The target is orotate phosphoribosyltransferase from Methanomicrobia.

Target sequence: MDTELVEMLKQTGAVKFGDFTLSSGRKSTYYVDKYIFETNPVCLSVIGDRIAKLIPAGTRRLAGIEIGSIPLAAVASVKSGMPFVVVRKATKGYGTNKLIEGVWQKGEKVFVVEDVVTTARGALGAIHTLREAGLAVDEMVCVVDREEGGRESLEQEGVKVRSLVKSSELLGYKP

Starting binder sequence: NKLSKAEIREMAESFIRQSRMALINDDDDIEYLADILESFLNQYRSSIDDDDLAEAEELLPKLKKRVEELAAQ

The two are predicted to dock like this:
């Protein structure tokens, strides 16, 4: 568990604890506001350092998913020296190559950066876009894994998922 | 366990901002946000500032509609 990052997320207010009863009847005892940690320069710098250390061997580029993951990919790029691309969300009439902004070549290995994984719908869409363009995507990182099935969905697609923080770690943290 | 007025205001602002942005960006969190916003309103409606309550009540049905659309895919 990355105790420093967890404490920082709490102190900035990006993670707060509450008592919420969900529609399933389950209780949620925390919430995450990604816009707080993405707009705080100290959090962003620490997150960038952590992501940079996880970049797999052979990686040629990072990929940040429009919009929320762009600041994360940018800071990790600066910290690692690794260039990045931005993956746009699909719209009617666009080919997959037009959904990737930046410099890239077919056959390159890409490491995807995501802010929060819940169901992984956004990340799965981006991975399909990258793969259809001829890029290899075998690994990704998210800042927060909510542990709600998204990791399993990504792993079923052959993508290893790393997380900086998991919900179980947030709930189990005691100072 | 009781939240202060200030804490309720912060929470409302956070959920409203996240819900608005999730609808614009079609974020992965839409299902979670619909649930948490609805739970928050059910618990704290009488303590939420009028402007925030009005915006939250506008956003919640939009979130729920998107959740229904996703479930139908």
């Amino acid at each position: 568990m990355d105790t420093e990052l967890v404490e920082m997320l709490k102190q900035t207010g990006a993670v707060k604890f509450g008592d919420f009863t969900l529609s399933s009847g389950r209780k949620s005892t925390y919430y995450v506001d990604k816009y707080i940690f993405e707009t705080n320069p100290v959090c962003l710098s620490v997150i960038g350092d952590r992501i940079a250390k996880l970049i797999p061997a052979g990686t040629r580029r990072l990929a940040g998913i429009e919009i929320g993951s762009i600041p994360l990919a940018a800071v990790a790029s600066v910290k690692s020296g690794m260039p990045f691309v931005v993956v746009r969300k699909a719209t009617k009439g666009y080919g997959t190559n037009k959904l990737i902004e930046g410099v890239w070549q077919k056959g390159e290995k890409v490491f995807v950066v995501e802010d929060v994984v819940t169901t992984a719908r956004g990340a799965l869409g981006a991975i399909h876009t990258l793969r259809e363009a001829g890029l290899a995507v075998d690994e990704m990182v998210c800042v927060v894994d909510r542990e709600e099935g998204g990791r399993e969905s990504l792993e079923q697609e052959g993508v290893k998922v790393r997380s900086l923080v998991k919900s179980s770690e947030l709930l189990g943290y005691k100072p | 366990n009781k939240l202060s007025k200030a804490e309720i205001r912060e929470m409302a602002e956070s959920f409203i901002r996240q819900s608005r942005m999730a609808l614009i960006n079609d974020d992965d969190d839409i299902e979670y946000l619909a649930d948490i916003l609805e739970s928050f309103l059910n618990q704290y409606r009488s303590s939420i500032d009028d402007d925030d309550l009005a915006e939250a009540e506008e956003l919640l049905p939009k979130l729920k509609k998107r959740v229904e659309e996703l479930a139908a895919q």

All structures and binding outcomes described here were computed, not measured.

Round 1 made the binder mutations M11→I and D27→N. In helix 1, M11 had rested on target F20 and Y31, while loop residue D27 had formed salt bridges with target K34 and K89. The variant ranked about the same and was not kept. I11 only grazed the target and N27 lost the salt bridges, so those contacts seemed dispensable at this stage.

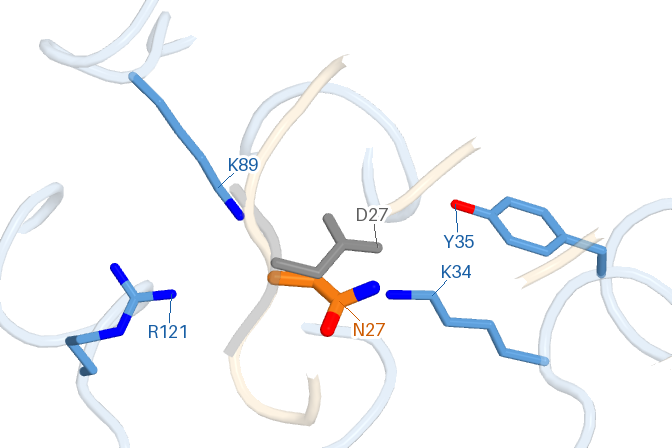
D27→N near target K34, Y35, K89 and R121, with the old side chain gray, the new one orange and target residues blue. Throughout, dashed lines are the polar contacts of just the one model drawn; the text counts only contacts that most of the models share.

Round 2 tried D28→T in the loop, where the aspartate had hydrogen-bonded to the target backbone from T118 to R121. Predicted affinity was essentially unchanged, and the starting design stayed. T28 gave up that network and lay against target G122; the contacts did not explain why this cost so little.

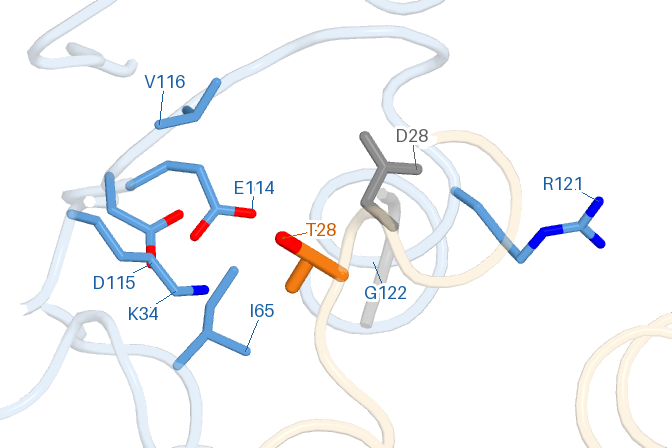
D28→T with target K34, E114, R121 and G122.

Round 3 introduced M11→F, replacing the methionine that lay on target F20 and Y31. This was predicted to stabilize the complex and became the best design so far. F11 spread across target K16, F17, G18 and F20, probably because a broad, rigid ring covered this strand surface better than a flexible chain.

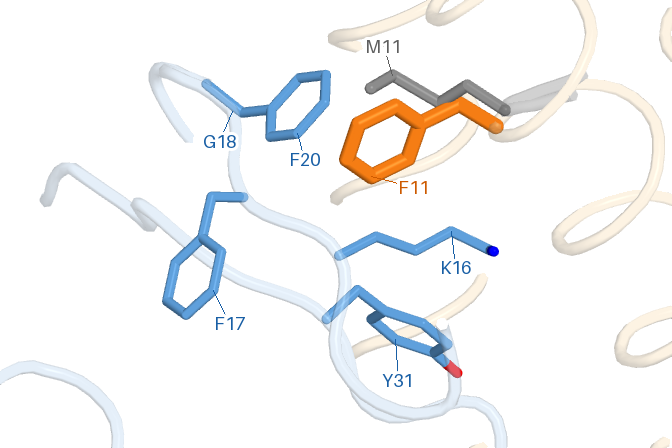
M11→F with target K16, F17, G18, F20 and Y31.

Round 4 combined A12→S, Q18→H and S19→A in helix 1 with S39→D in helix 2. Q18 had touched target Y31, D33 and Y35, S39 had hydrogen-bonded to the backbone of target T21, and the others had no stable contacts. The set was expected to enhance affinity and was carried forward. H18 added a hydrogen bond to target Y31, and D39 added packing against target F20 and T21. Either might have helped, but neither was tested alone.

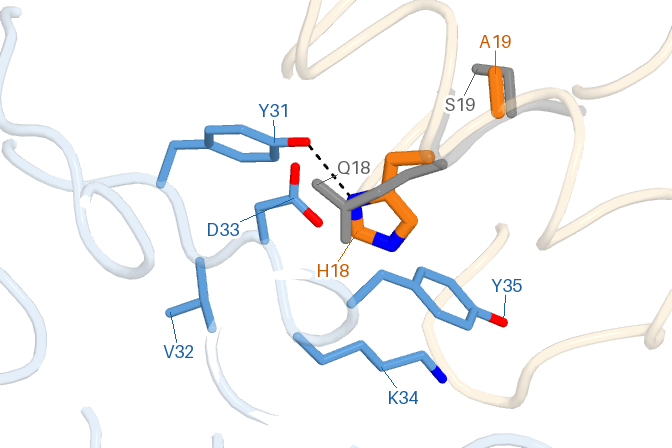
Q18→H and S19→A with target Y31, D33 and Y35.

Round 5 lengthened a loop side chain with D29→E. The aspartate had paired with target K34. Affinity was expected to fall sharply, and the mutation was dropped. E29 kept the salt bridge and reached target V116, but binder D27 lost its packing on target K34 and its hydrogen bond to Y35. The extra length may have unsettled the loop.

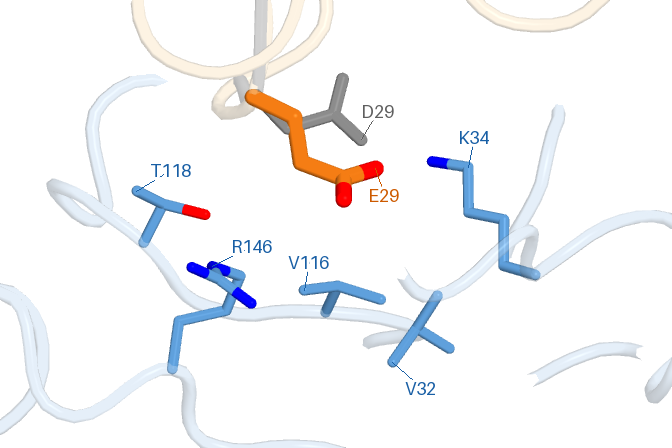
D29→E with target K34, V116 and R146.

Round 6 paired D29→E, at that same salt bridge, with L41→I at a helix 2 position without lasting target contact. The pair ranked worse and was discarded. E29 touched target V116 but no longer paired with K34, again suggesting that glutamate fitted poorly. I41 stayed off the interface.

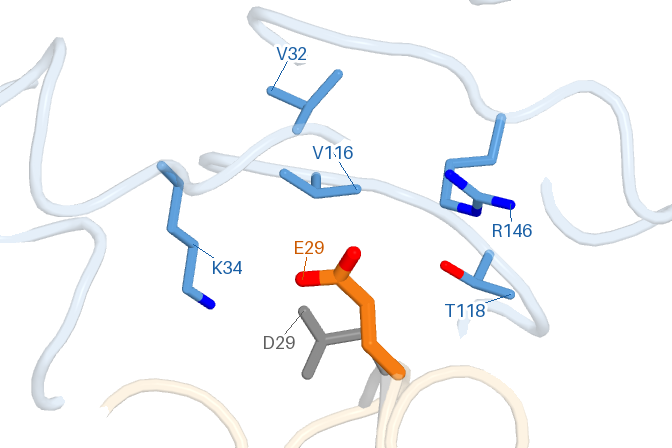
D29→E with target V32, K34 and V116.

Round 7 tested M21→G in helix 1 and Q43→E in helix 2. M21 had leaned on target Y35, and Q43 had hydrogen-bonded to the backbone of target D19. Together they were predicted to destabilize the complex greatly, and neither was retained. Both contacts vanished. Glycine offers no side chain for packing and glutamate cannot donate a hydrogen bond, so either could have been responsible.

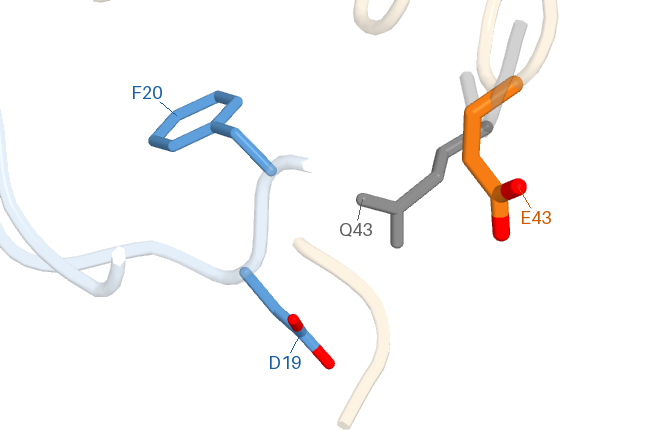
Q43→E with target D19 and F20.

Round 8 brought together F11→M, D27→N, D28→S and I36→M. F11 and helix 2 residue I36 had both touched target F20 and Y31, D27 had engaged target K34 and Y35, and D28 had held the target's T118–R121 loop. The combination was expected to reduce affinity and was set aside. M11 lost target Y31, while M36 kept its neighbors. N27 moved toward target I65, E66 and E114, and S28 toward K34, suggesting that the binder loop had shifted unfavorably.

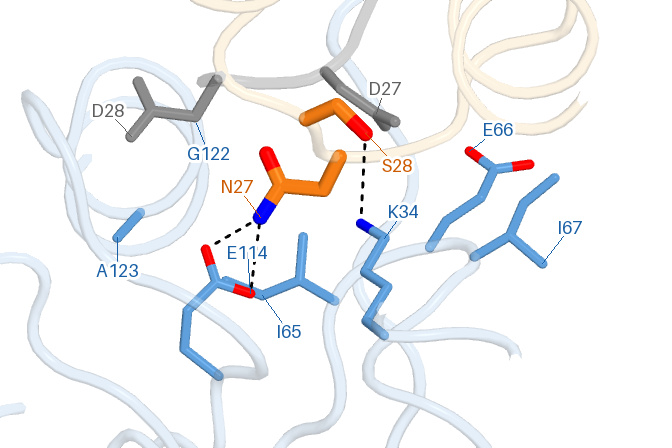
D27→N and D28→S with target K34, I65, E66 and E114.

Round 9 made E31→G and S46→D in helix 2, where neither residue had consistently touched the target. The variant ranked better and took over as the best design so far. The new residues made no stable contacts either, so the interface offered no explanation.

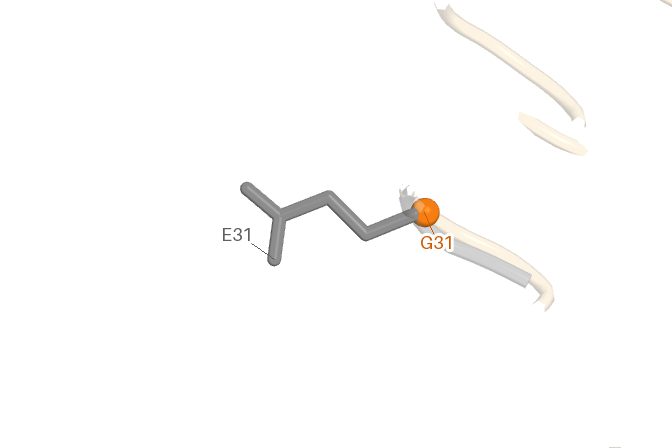
E31→G, with no target residue close enough to be drawn.

Round 10 tried S14→D in helix 1 and L33→Q in helix 2. S14 had hydrogen-bonded to target K16 and D33, while L33 had brushed target Y31. A large loss of affinity was predicted, so both were dropped. Q33 hydrogen-bonded to target Y31, and D14 formed a salt bridge with target K16 but sat close to the acidic D33. That repulsion, or the loss of a hydrophobic leucine, may have outweighed the gains.

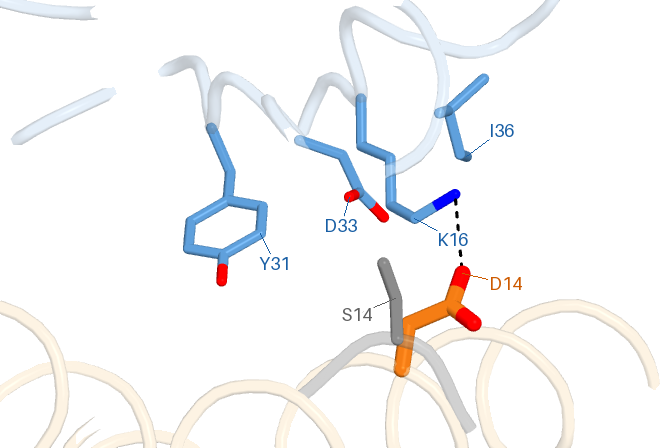
S14→D with target K16, Y31 and D33.

Round 11 changed helix 1 with F11→D, R17→Q, H18→Q and N25→D. F11 had covered target K16, F20 and Y31, R17 had skimmed target I36, H18 had engaged target Y31, D33 and Y35, and N25 had met target I67 and K89. The design ranked far worse and was abandoned. D25 gained a salt bridge with target K89, but Q18 lost target Y35, Q17 had no stable contact and D11 hardly reached the target. Removing the ring at position 11 was one plausible cause.

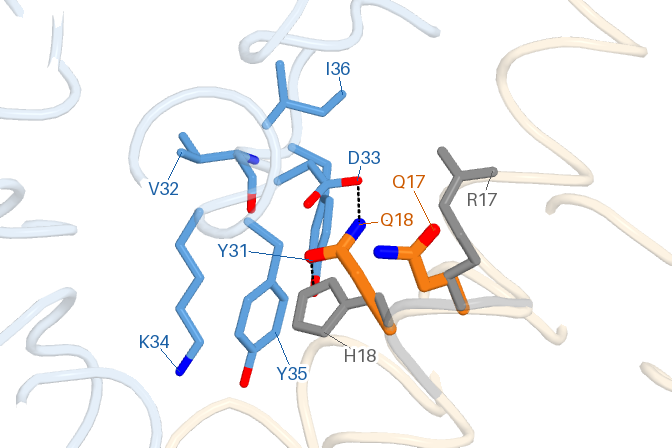
H18→Q and R17→Q with target Y31, D33, Y35 and I36.

Round 12 combined F11→Y, F15→A, R17→Y and D29→Q. Both phenylalanines had touched target Y31, R17 had grazed target I36, and D29 had paired with target K34. These mutations were predicted to destabilize the complex severely and were not kept. The binder could not be placed reliably, so no new contacts could be read and no single mutation blamed.

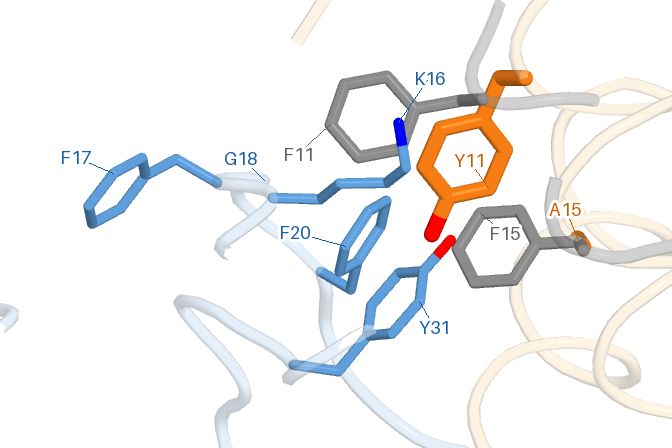
F11→Y and F15→A with target K16, F20 and Y31.

Round 13 tested Y32→M in helix 2. The tyrosine had lain against target Y31 and R146 and hydrogen-bonded to the backbone of target V32. Methionine was expected to reduce affinity greatly, and tyrosine stayed. M32 kept only target R146, suggesting that the ring and its hydroxyl had helped seat the helix.

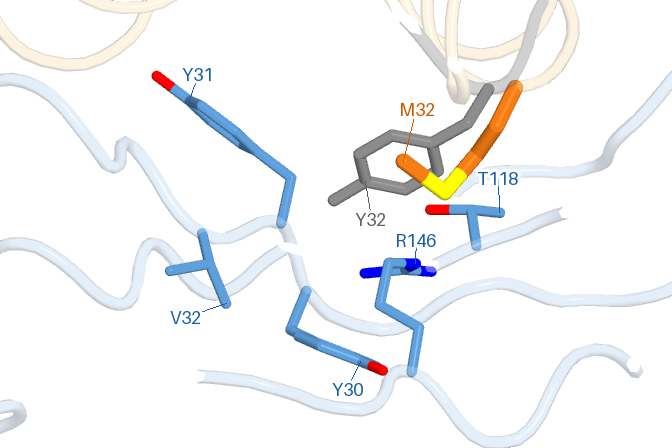
Y32→M with target Y31, V32 and R146.

Round 14 applied D27→N alone. The aspartate had formed a salt bridge with target K34 and hydrogen bonds with target Y35 and R121. The result ranked worse and was not adopted. N27 scarcely reached target K34 or Y35. Given round 1, the charge apparently mattered more once the surrounding interface had changed.

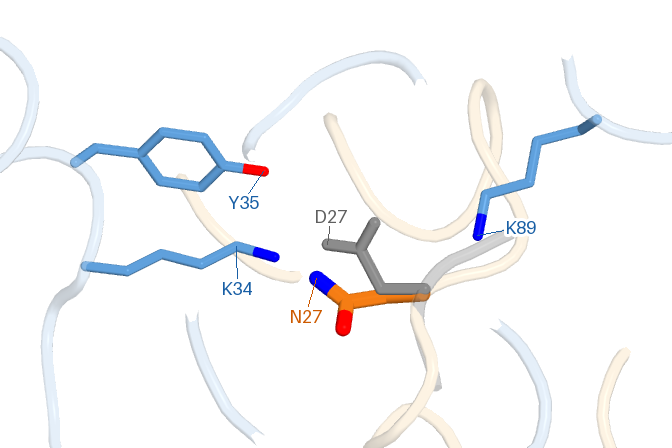
D27→N with target K34, Y35 and K89.

Round 15 made F11→M, H18→N, D39→S and, in helix 3, E68→A. F11 and H18 had both touched target Y31, D39 had rested on target F20 and T21, and E68 had no steady partner. Predicted affinity dropped steeply, and the set was discarded. M11 lost target Y31, N18 traded packing on target D33 for a hydrogen bond, S39 lost packing on target T21, and A68 remained unengaged. Several small losses may have added up.

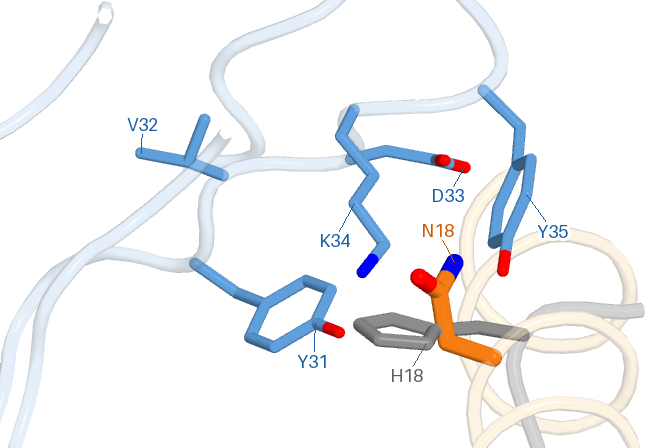
H18→N with target Y31, D33 and Y35.

Round 16 tried N25→R and D26→E, where helix 1 meets the loop. N25 had contacted target I67 and K89, and D26 had bonded to target K89 and R121. The pair ranked far worse and was dropped. R25 formed a salt bridge with target E66 and E26 kept one with target R121, but backbone hydrogen bonds were lost at both positions. The longer side chains may have displaced the turn.

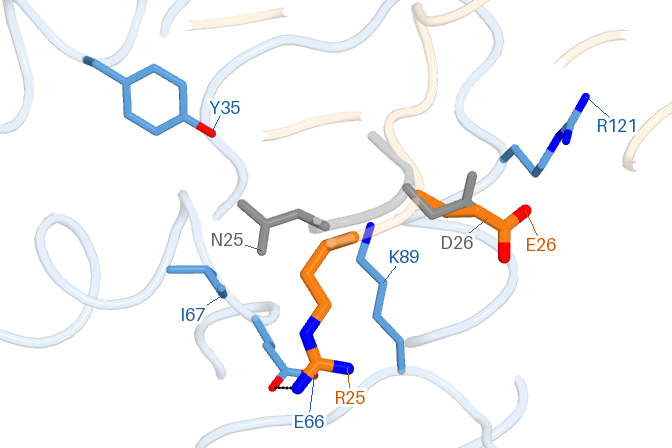
N25→R and D26→E with target E66, I67, K89 and R121.

Round 17 combined F15→L with D28→A. F15 had rested on target Y31, and D28 had held the target's T118–R121 loop. Strong destabilization of the complex was predicted, and neither was kept. L15 still touched target Y31, whereas A28 retained only target R121. The lost hydrogen bonds might have contributed, but D28→T had been tolerated in the starting design, so the cause remained uncertain.

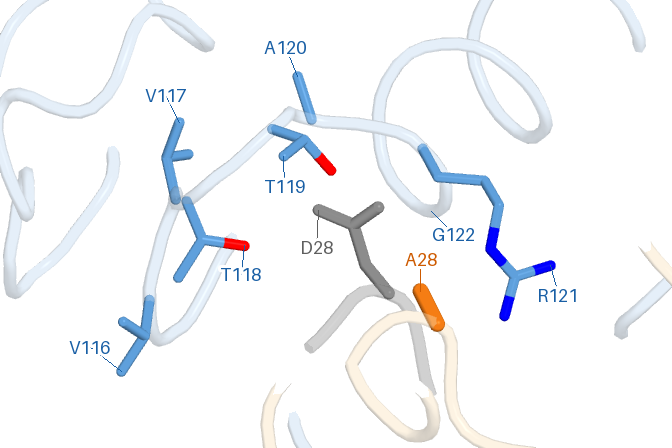
D28→A with target T118, T119, A120 and R121.

The best design overall came from round 9 and carried M11→F, A12→S, Q18→H, S19→A, E31→G, S39→D and S46→D. It ranked far better than the start, with a confidently predicted interface.

Final binder sequence: NKLSKAEIREFSESFIRHARMALINDDDDIGYLADILEDFLNQYRDSIDDDDLAEAEELLPKLKKRVEELAAQ

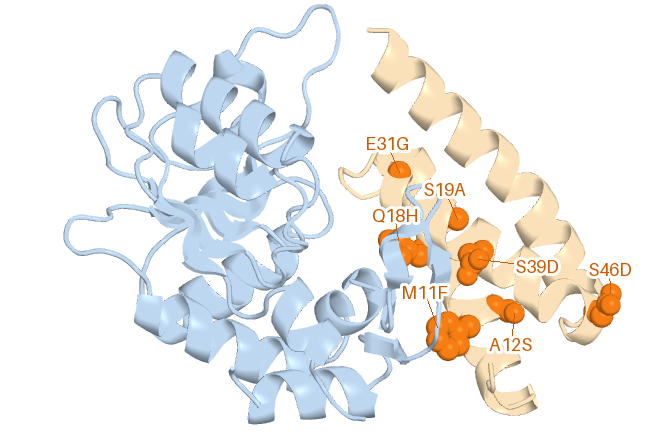
The final complex, with the target pale blue, the binder pale orange and side chains that differ from the start as orange spheres.

For this target, the predictions favored hydrophobic and aromatic cover over its F20, Y31 and Y35. The clearest evidence supported phenylalanine at binder position 11 and tyrosine at 32. Binder F15, H18, M21, I36 and F40 completed that cover, while S14, D35, D39 and Q43 supplied hydrogen bonds, though none of these was tested alone.

The predictions also favored short acidic side chains at binder positions 26 to 29, facing target K34, R121 and the T118–R121 backbone. They disfavored glutamate at 29, methionine at 32 and, in the improved design, asparagine at 27. Combined mutations argued more tentatively against an acid near target D33, longer side chains at binder 25 and 26, and small or charged replacements for the hydrophobic residues of helix 1.